The binder covered a patch of a Bacteroidota peptidase made mostly of strands, with a loop and part of a helix alongside. The surface mixed charged, polar and hydrophobic side chains.

Target sequence: MKITIGRIDKADFPKLILEDIDLKIDSGAYTSSIHCSDIEEITIDNESFIKFTLLDPEHPFYNNKEFTSKNYTSKIVKSSNGISEKRFMIQTEITIFNTTFPIYLTLSERKDMKFPILLGRKFLNKKFLIDTSKTNLSYKLKYTNK

The starting design, a 76-residue minibinder: NEERLARAKAQYDYYNKKHVVVFKLMMSYKRKVEAGPTPELIAAFRKADAEVDRLSRILDALEDEILELQAIIAAQ

Co-folded model of the target and the binder:
């Protein structure tokens, strides 16, 4: 049975040490994304890592939180306008509706992303039904158990 | 399912390498079309763009398979 998810919510990303981070459902996008800045490939001891900062300095929730991940790849993504571009993508975990799922996130530097996380169809398909009249269903569930 | 996961990851790496190569080829044709379009250059661009799209679908399916297998293994 599919779980109902609203148009916006809050979720945890345990491997990124993010709790109750704002997300928006973006059924117009296939791959989920994380809003970040200062994306840089770095080399530590002859191993490649991706470094990035959550959000950008102009965002109200920017806290200069930086991440380094070894599990990344380059991916060619096509926007709804038909424009292809190269983005980095990480694999991580999301905890939502008291359940932890693996998820891919592309690293997005778009300042017009108001939400730190956009959830795309790749993650949503076969798991969720979207009800645009609802919000924070997972967040309410998380704190109802307390 | 561990062996299936390893195989899916290997296929992903293989097709991702091909995807990058074809993407670079497509971009080369795009620049030539912008500089001086001909029917032959436009056709070459469209063919490469279609191959980029085909490889994107293969990679998307492999990503879905990898996530499904990882979830199964985690549930044990």
């Amino acid at each position: 049975m599919k779980i109902t998810i609203g148009r916006i919510d809050k979720a945890d990303f345990p491997k990124l040490i993010l709790e109750d981070i704002d997300l928006k459902i973006d059924s117009g996008a296939y791959t989920s994304s994380i809003h970040c800045s200062d994306i840089e490939e770095i080399t530590i001891d002859n191993e490649s890592f991706i470094k990035f900062t959550l959000l950008d300095p102009e965002h109200p929730f920017y806290n200069n939180k930086e991440f380094t991940s070894k599990n990344y790849t380059s991916k060619i993504v096509k926007s709804s306008n038909g424009i292809s571009e190269k983005r980095f993508m990480i694999q991580t975990e999301i905890t939502i509706f008291n359940t932890t799922f693996p998820i891919y996130l592309t690293l997005s530097e778009r300042k017009d992303m108001k939400f730190p996380i956009l959830l795309g169809r790749k993650f949503l398909n076969k798991k969720f039904l979207i009800d645009t009249s609802k919000t924070n269903l997972s967040y309410k569930l998380k704190y109802t158990n307390k | 399912n561990e062996e299936r996961l390893a195989r899916a990851k290997a296929q992903y790496d293989y097709y991702n390498k091909k995807h990058v190569v074809v993407f670079k080829l497509m971009m080369s044709y795009k620049r030539k079309v912008e500089a001086g379009p001909t029917p032959e250059l436009i056709a070459a661009f469209r063919k490469a763009d279609a191959e980029v799209d085909r490889l994107s679908r293969i990679l998307d399916a492999l990503e879905d398979e990898i996530l499904e297998l990882q979830a199964i293994i985690a549930a044990q």

From the binder's first helix, N16 hydrogen-bonded to target T73 and the backbone of S74, while H19 and F23 lay against target I76. From the second, D49 and D53 paired with target K78, and D60, E63 and D64 gathered around target Y30, K75 and K122. Farther along, binder L67 rested on target P102 and Y104, and binder Q70 met target Q91. These structures and the binding effects below, however plausible, were computed rather than measured. Each candidate was made by mutating the best design so far.

Binding with D53K was predicted to worsen. Aspartate here had formed a salt bridge with target K78, and with lysine the binder could not be placed reliably. Setting one positive charge beside another probably turned attraction into repulsion.

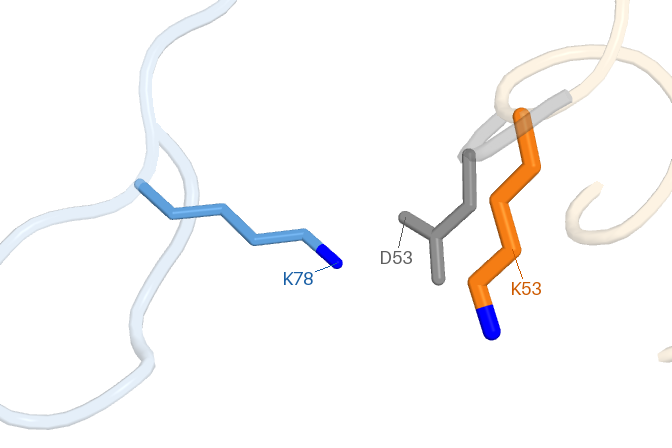
D53K beside target K78, with the old side chain gray, the new one orange and target residues blue. Throughout, dashed lines are the polar contacts of just the one model drawn; the description keeps to bonds found in a majority of the models.

Where D53H was made, the binder's modelled affinity slipped, and its placement was again uncertain. Histidine is mostly neutral, which suggested that losing the acid opposite target K78 was costly even without a repelling charge.

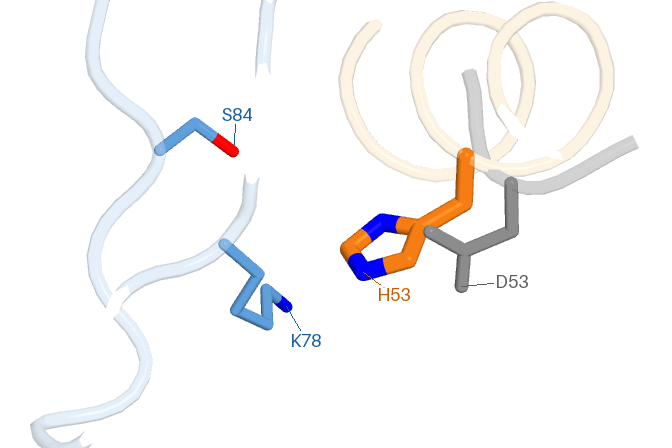
D53H with target K78 and S84.

With the starting design still the baseline, D53Q, D64W, E68G and Q70N lowered predicted affinity. They replaced partners of target K78, Y30, K122 and Q91, while glycine at position 68, which had no stable contact, may have loosened the second helix. No dependable complex emerged, and the mutations' effects could not be separated.

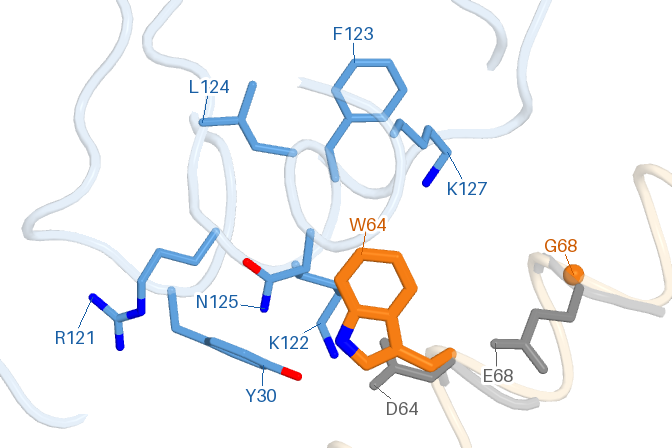
D64W and E68G laid onto the earlier design's pose, near target residues including Y30, R121 and K122.

For E63D, computed binding was lower. Binder E63 had formed salt bridges with target K75 and K122 while lying against Y104. Aspartate keeps the charge but is one carbon shorter, so reach probably mattered, although the new geometry was too uncertain to confirm this.

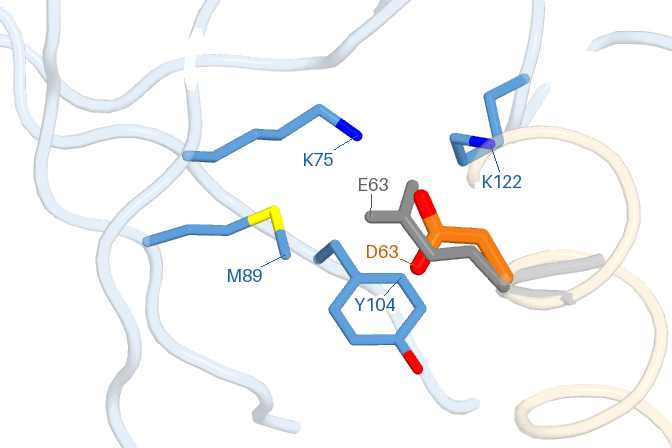
E63D laid onto the earlier design's pose, with target K75, M89, Y104 and K122.

According to the structural model, V20L increased binding. Valine on the first helix had made no lasting contact, whereas leucine reached target S74, I76 and K86, and binder F23 also gained contact with target E85. The longer hydrophobic side chain appeared to fill space that valine left open. V20L was carried forward.

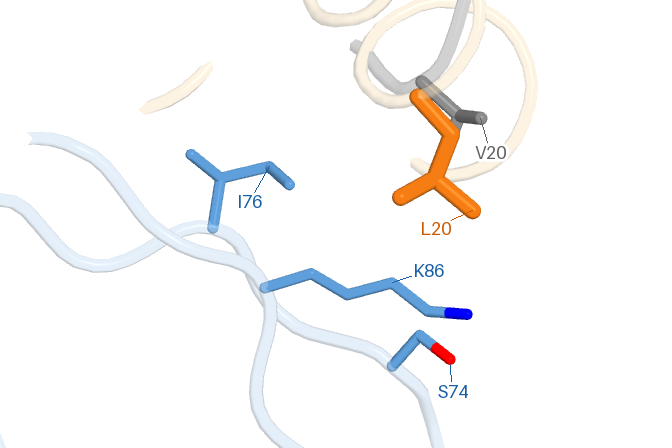
V20L with target S74, I76 and K86.

Together, N16S, F23I, D60F and Q70K greatly weakened predicted binding, leaving no trustworthy bound arrangement. They altered the hydrogen-bonding partners of target T73, S74 and Q91, removed the ring over I76, and put a bulky hydrophobic group in place of an acid paired with K75. Any of these could have contributed.

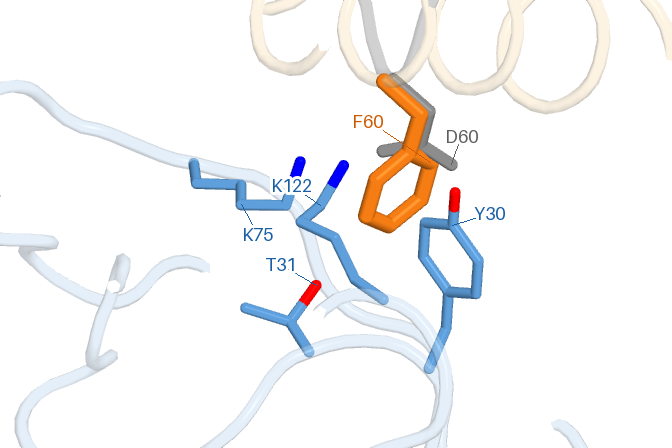
D60F laid onto the earlier design's pose, with target Y30, T31, K75 and K122.

Binding with N16Q, F23H, Y29L and S56D was expected to worsen sharply. Binder Y29 had made no stable contact and S56 had only grazed target I76. Lengthening the hydrogen-bonding amide at 16 and placing a more polar ring over target I76 were plausible causes, but the candidate's position was unresolved and neither mutation was tested alone.

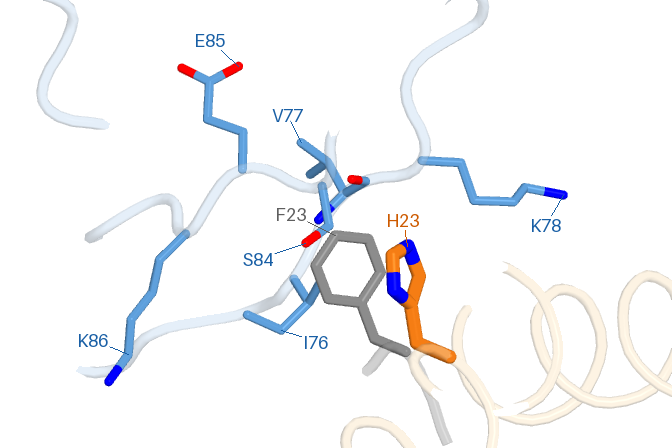
F23H among target residues including I76, S84, E85 and K86.

Where Y12R was made, predicted affinity was roughly preserved. Arginine on the first helix leaned on target T73 as tyrosine had, suggesting that either large side chain could serve. Binder N16 lost its hydrogen bond to target T73, and binder L20 its contact with target I76, at no evident net cost. The mutation was not kept.

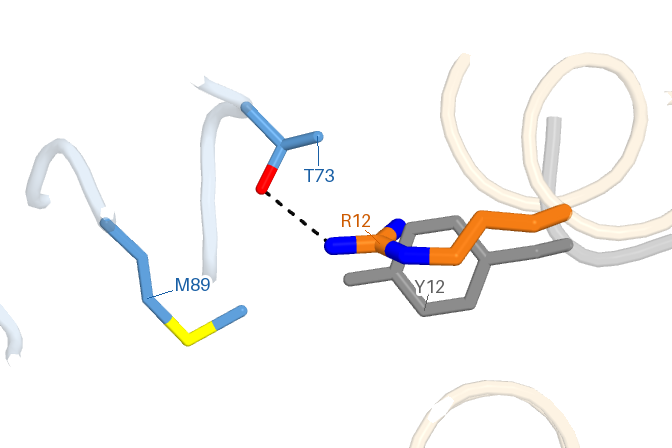
Y12R with target T73 and M89.

Against the best design so far, Q70H lowered computed affinity. Both glutamine and histidine hydrogen-bonded to target Q91 from late in the second helix, so the contacts did not explain the difference.

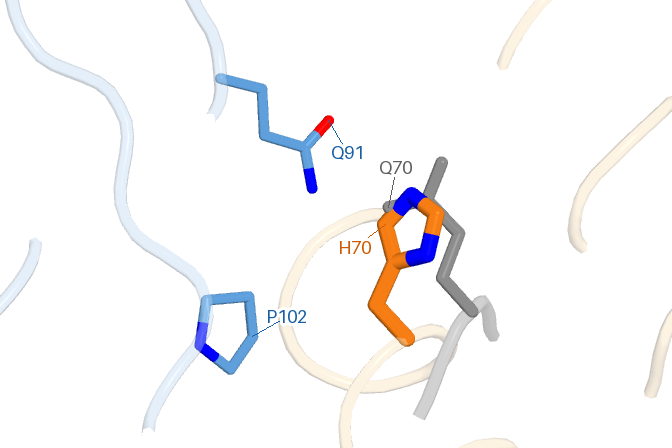
Q70H with target Q91 and P102.

For F23Y, modelled binding was about steady. Tyrosine kept phenylalanine's contacts with target I76, S84 and E85 and added K86. The shared aromatic ring probably did the useful work, with the hydroxyl merely tolerated. The binder retained F23.

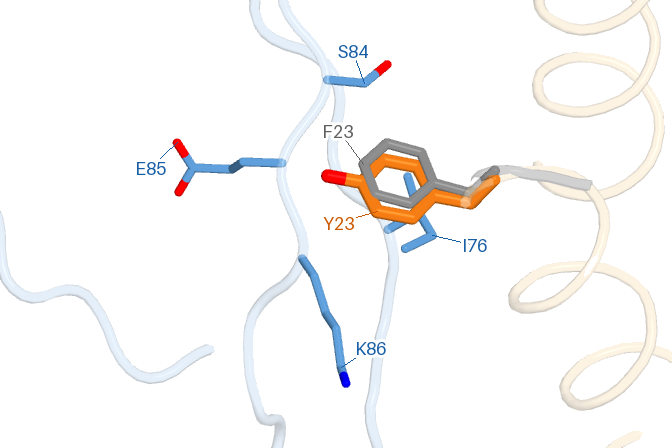
F23Y with target I76, S84, E85 and K86.

According to the model, Y12F, N16D, L20T and D53G decreased binding substantially, and no clear docking remained. Threonine gave up leucine's reach toward target S74, I76 and K86, aspartate lacked asparagine's side-chain hydrogen-bond donor, and glycine removed the acid facing target K78. Earlier results made positions 20 and 53 likely contributors, without clearing the changes near target T73.

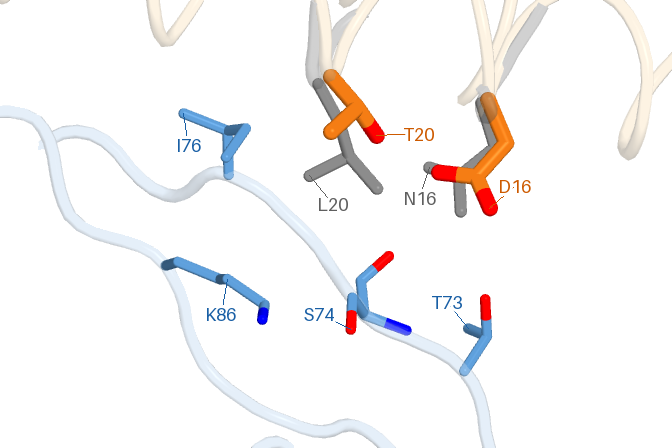
L20T and N16D laid onto the earlier design's pose, with target T73, S74, I76 and K86.

The combination of N16S, D60E, E63Y and I66M severely weakened computed binding. Tyrosine could not replace binder E63's salt bridges to target K75 and K122, and serine may have been too short to reach target T73 and S74. The longer acid at 60 and the change at 66, which had only brushed target Y104, could not be judged separately, and the complex was poorly defined.

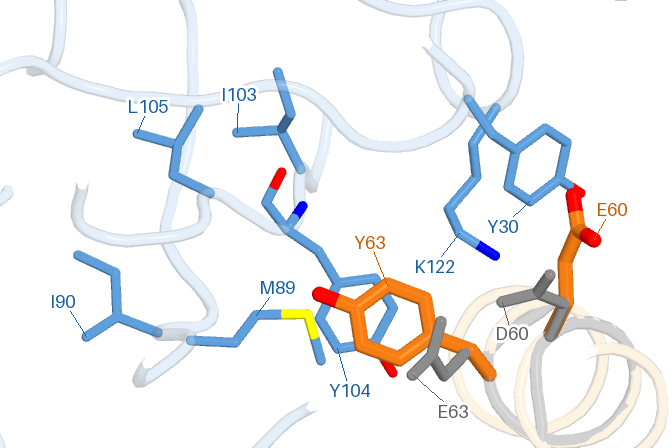
E63Y and D60E laid onto the earlier design's pose, near target residues including Y30, M89, Y104 and K122.

Binding with F23L, D53A, D60G and D64G was predicted to worsen greatly. This candidate shed the ring over target I76 along with acids facing K78, K75 and K122, and found no convincing placement. Because glycine favors flexibility, the second helix may also have suffered.

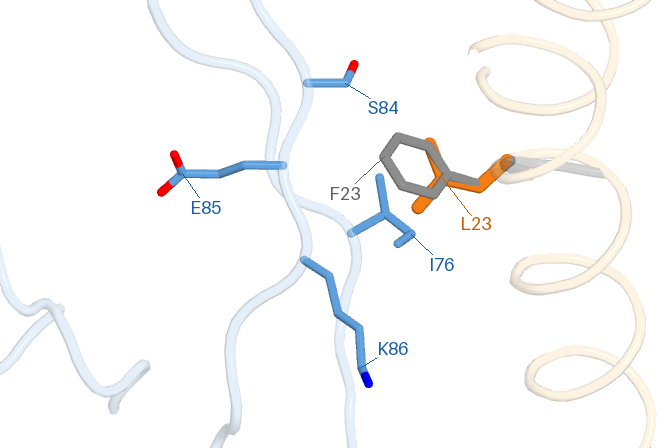
F23L laid onto the earlier design's pose, with target I76, S84, E85 and K86.

Where H19Q was made, modelled affinity climbed steeply. Glutamine on the first helix lay against target I76, as histidine had. Around it, binder V52 gained contact with I76 while binder L20 lost it. The slimmer, more flexible side chain may have let the helices settle differently, though these modest shifts did not fully explain so large a gain. H19Q joined V20L in the best design so far.

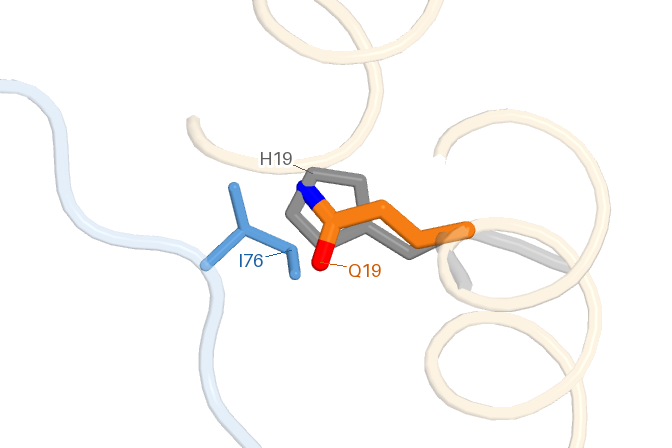
H19Q with target I76.

With that design as the baseline, V52A lowered predicted affinity. Valine had touched target I76 from the second helix, while alanine made no persistent contact. Trimming the side chain probably left that hydrophobic residue less well covered, and V52 stayed.

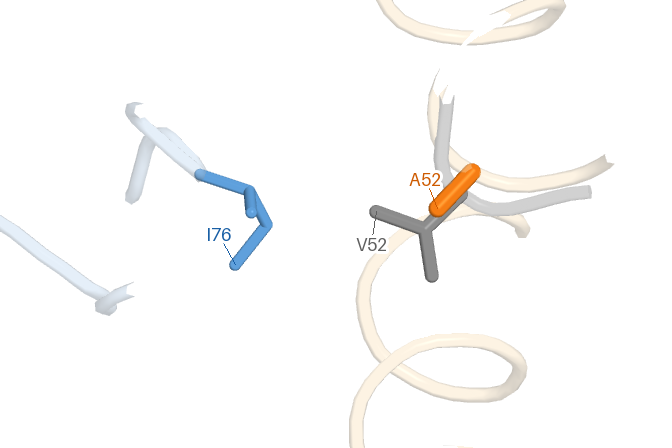
V52A with target I76.

For D60N, A61P, L67M and A71V, computed binding was higher. Binder N60 stayed against target Y30, exchanged the salt bridge to K75 for a hydrogen bond, and made a backbone hydrogen bond to K122. Binder M67 kept leucine's contacts with target Q91, P102 and Y104 and added I103. Binder V71 reached target P102, which alanine had not, and binder F23 picked up target K86. Position 61 made no stable contact before or after, and proline usually strains a helix. Broader hydrophobic packing was a reasonable explanation, but no mutation could be credited alone. All four were kept.

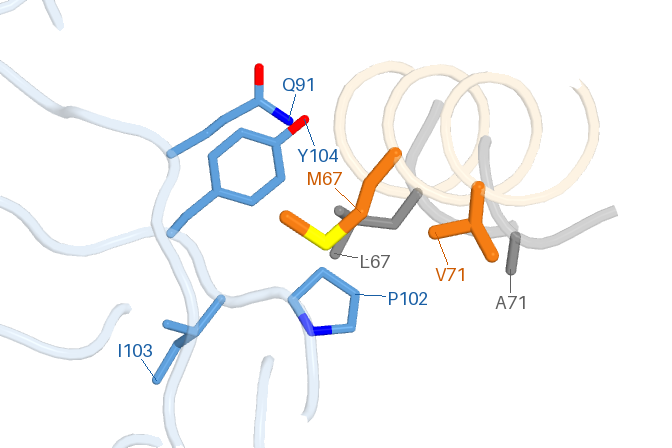
L67M and A71V with target Q91, P102, I103 and Y104.

The best design overall carried H19Q, V20L, D60N, A61P, L67M and A71V. It was predicted to bind far better than the starting design, with a confidently modelled interface.

Its sequence: NEERLARAKAQYDYYNKKQLVVFKLMMSYKRKVEAGPTPELIAAFRKADAEVDRLSRILNPLEDEIMELQVIIAAQ

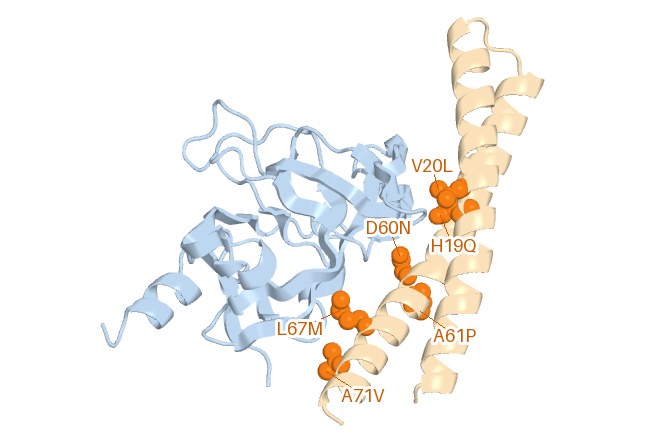
The whole final complex, with the target pale blue, the binder pale orange and side chains that differ from the start as orange spheres.

The predictions favored a binder that surrounded target I76 from both helices, with glutamine rather than histidine at 19, leucine rather than valine at 20, phenylalanine or tyrosine at 23, and valine rather than alanine at 52. They also favored acids facing the target's lysines, particularly aspartate at 53 for K78 and full-length glutamate at 63 for K75 and K122, accompanied by binder D49 and D64. Position 60 could take a neutral amide, at least alongside proline at 61 and the methionine at 67 and valine at 71 that covered target P102. Glutamine was preferred to histidine at 70, and position 12 accepted tyrosine or arginine. Asparagine at 16 supplied a hydrogen bond to the target's backbone, though its importance was never isolated. The changes to avoid, by these predictions, were removing or reversing the charge at 53, shortening the acid at 63, shrinking the hydrophobic side chains around target I76, and stripping several established contacts at once.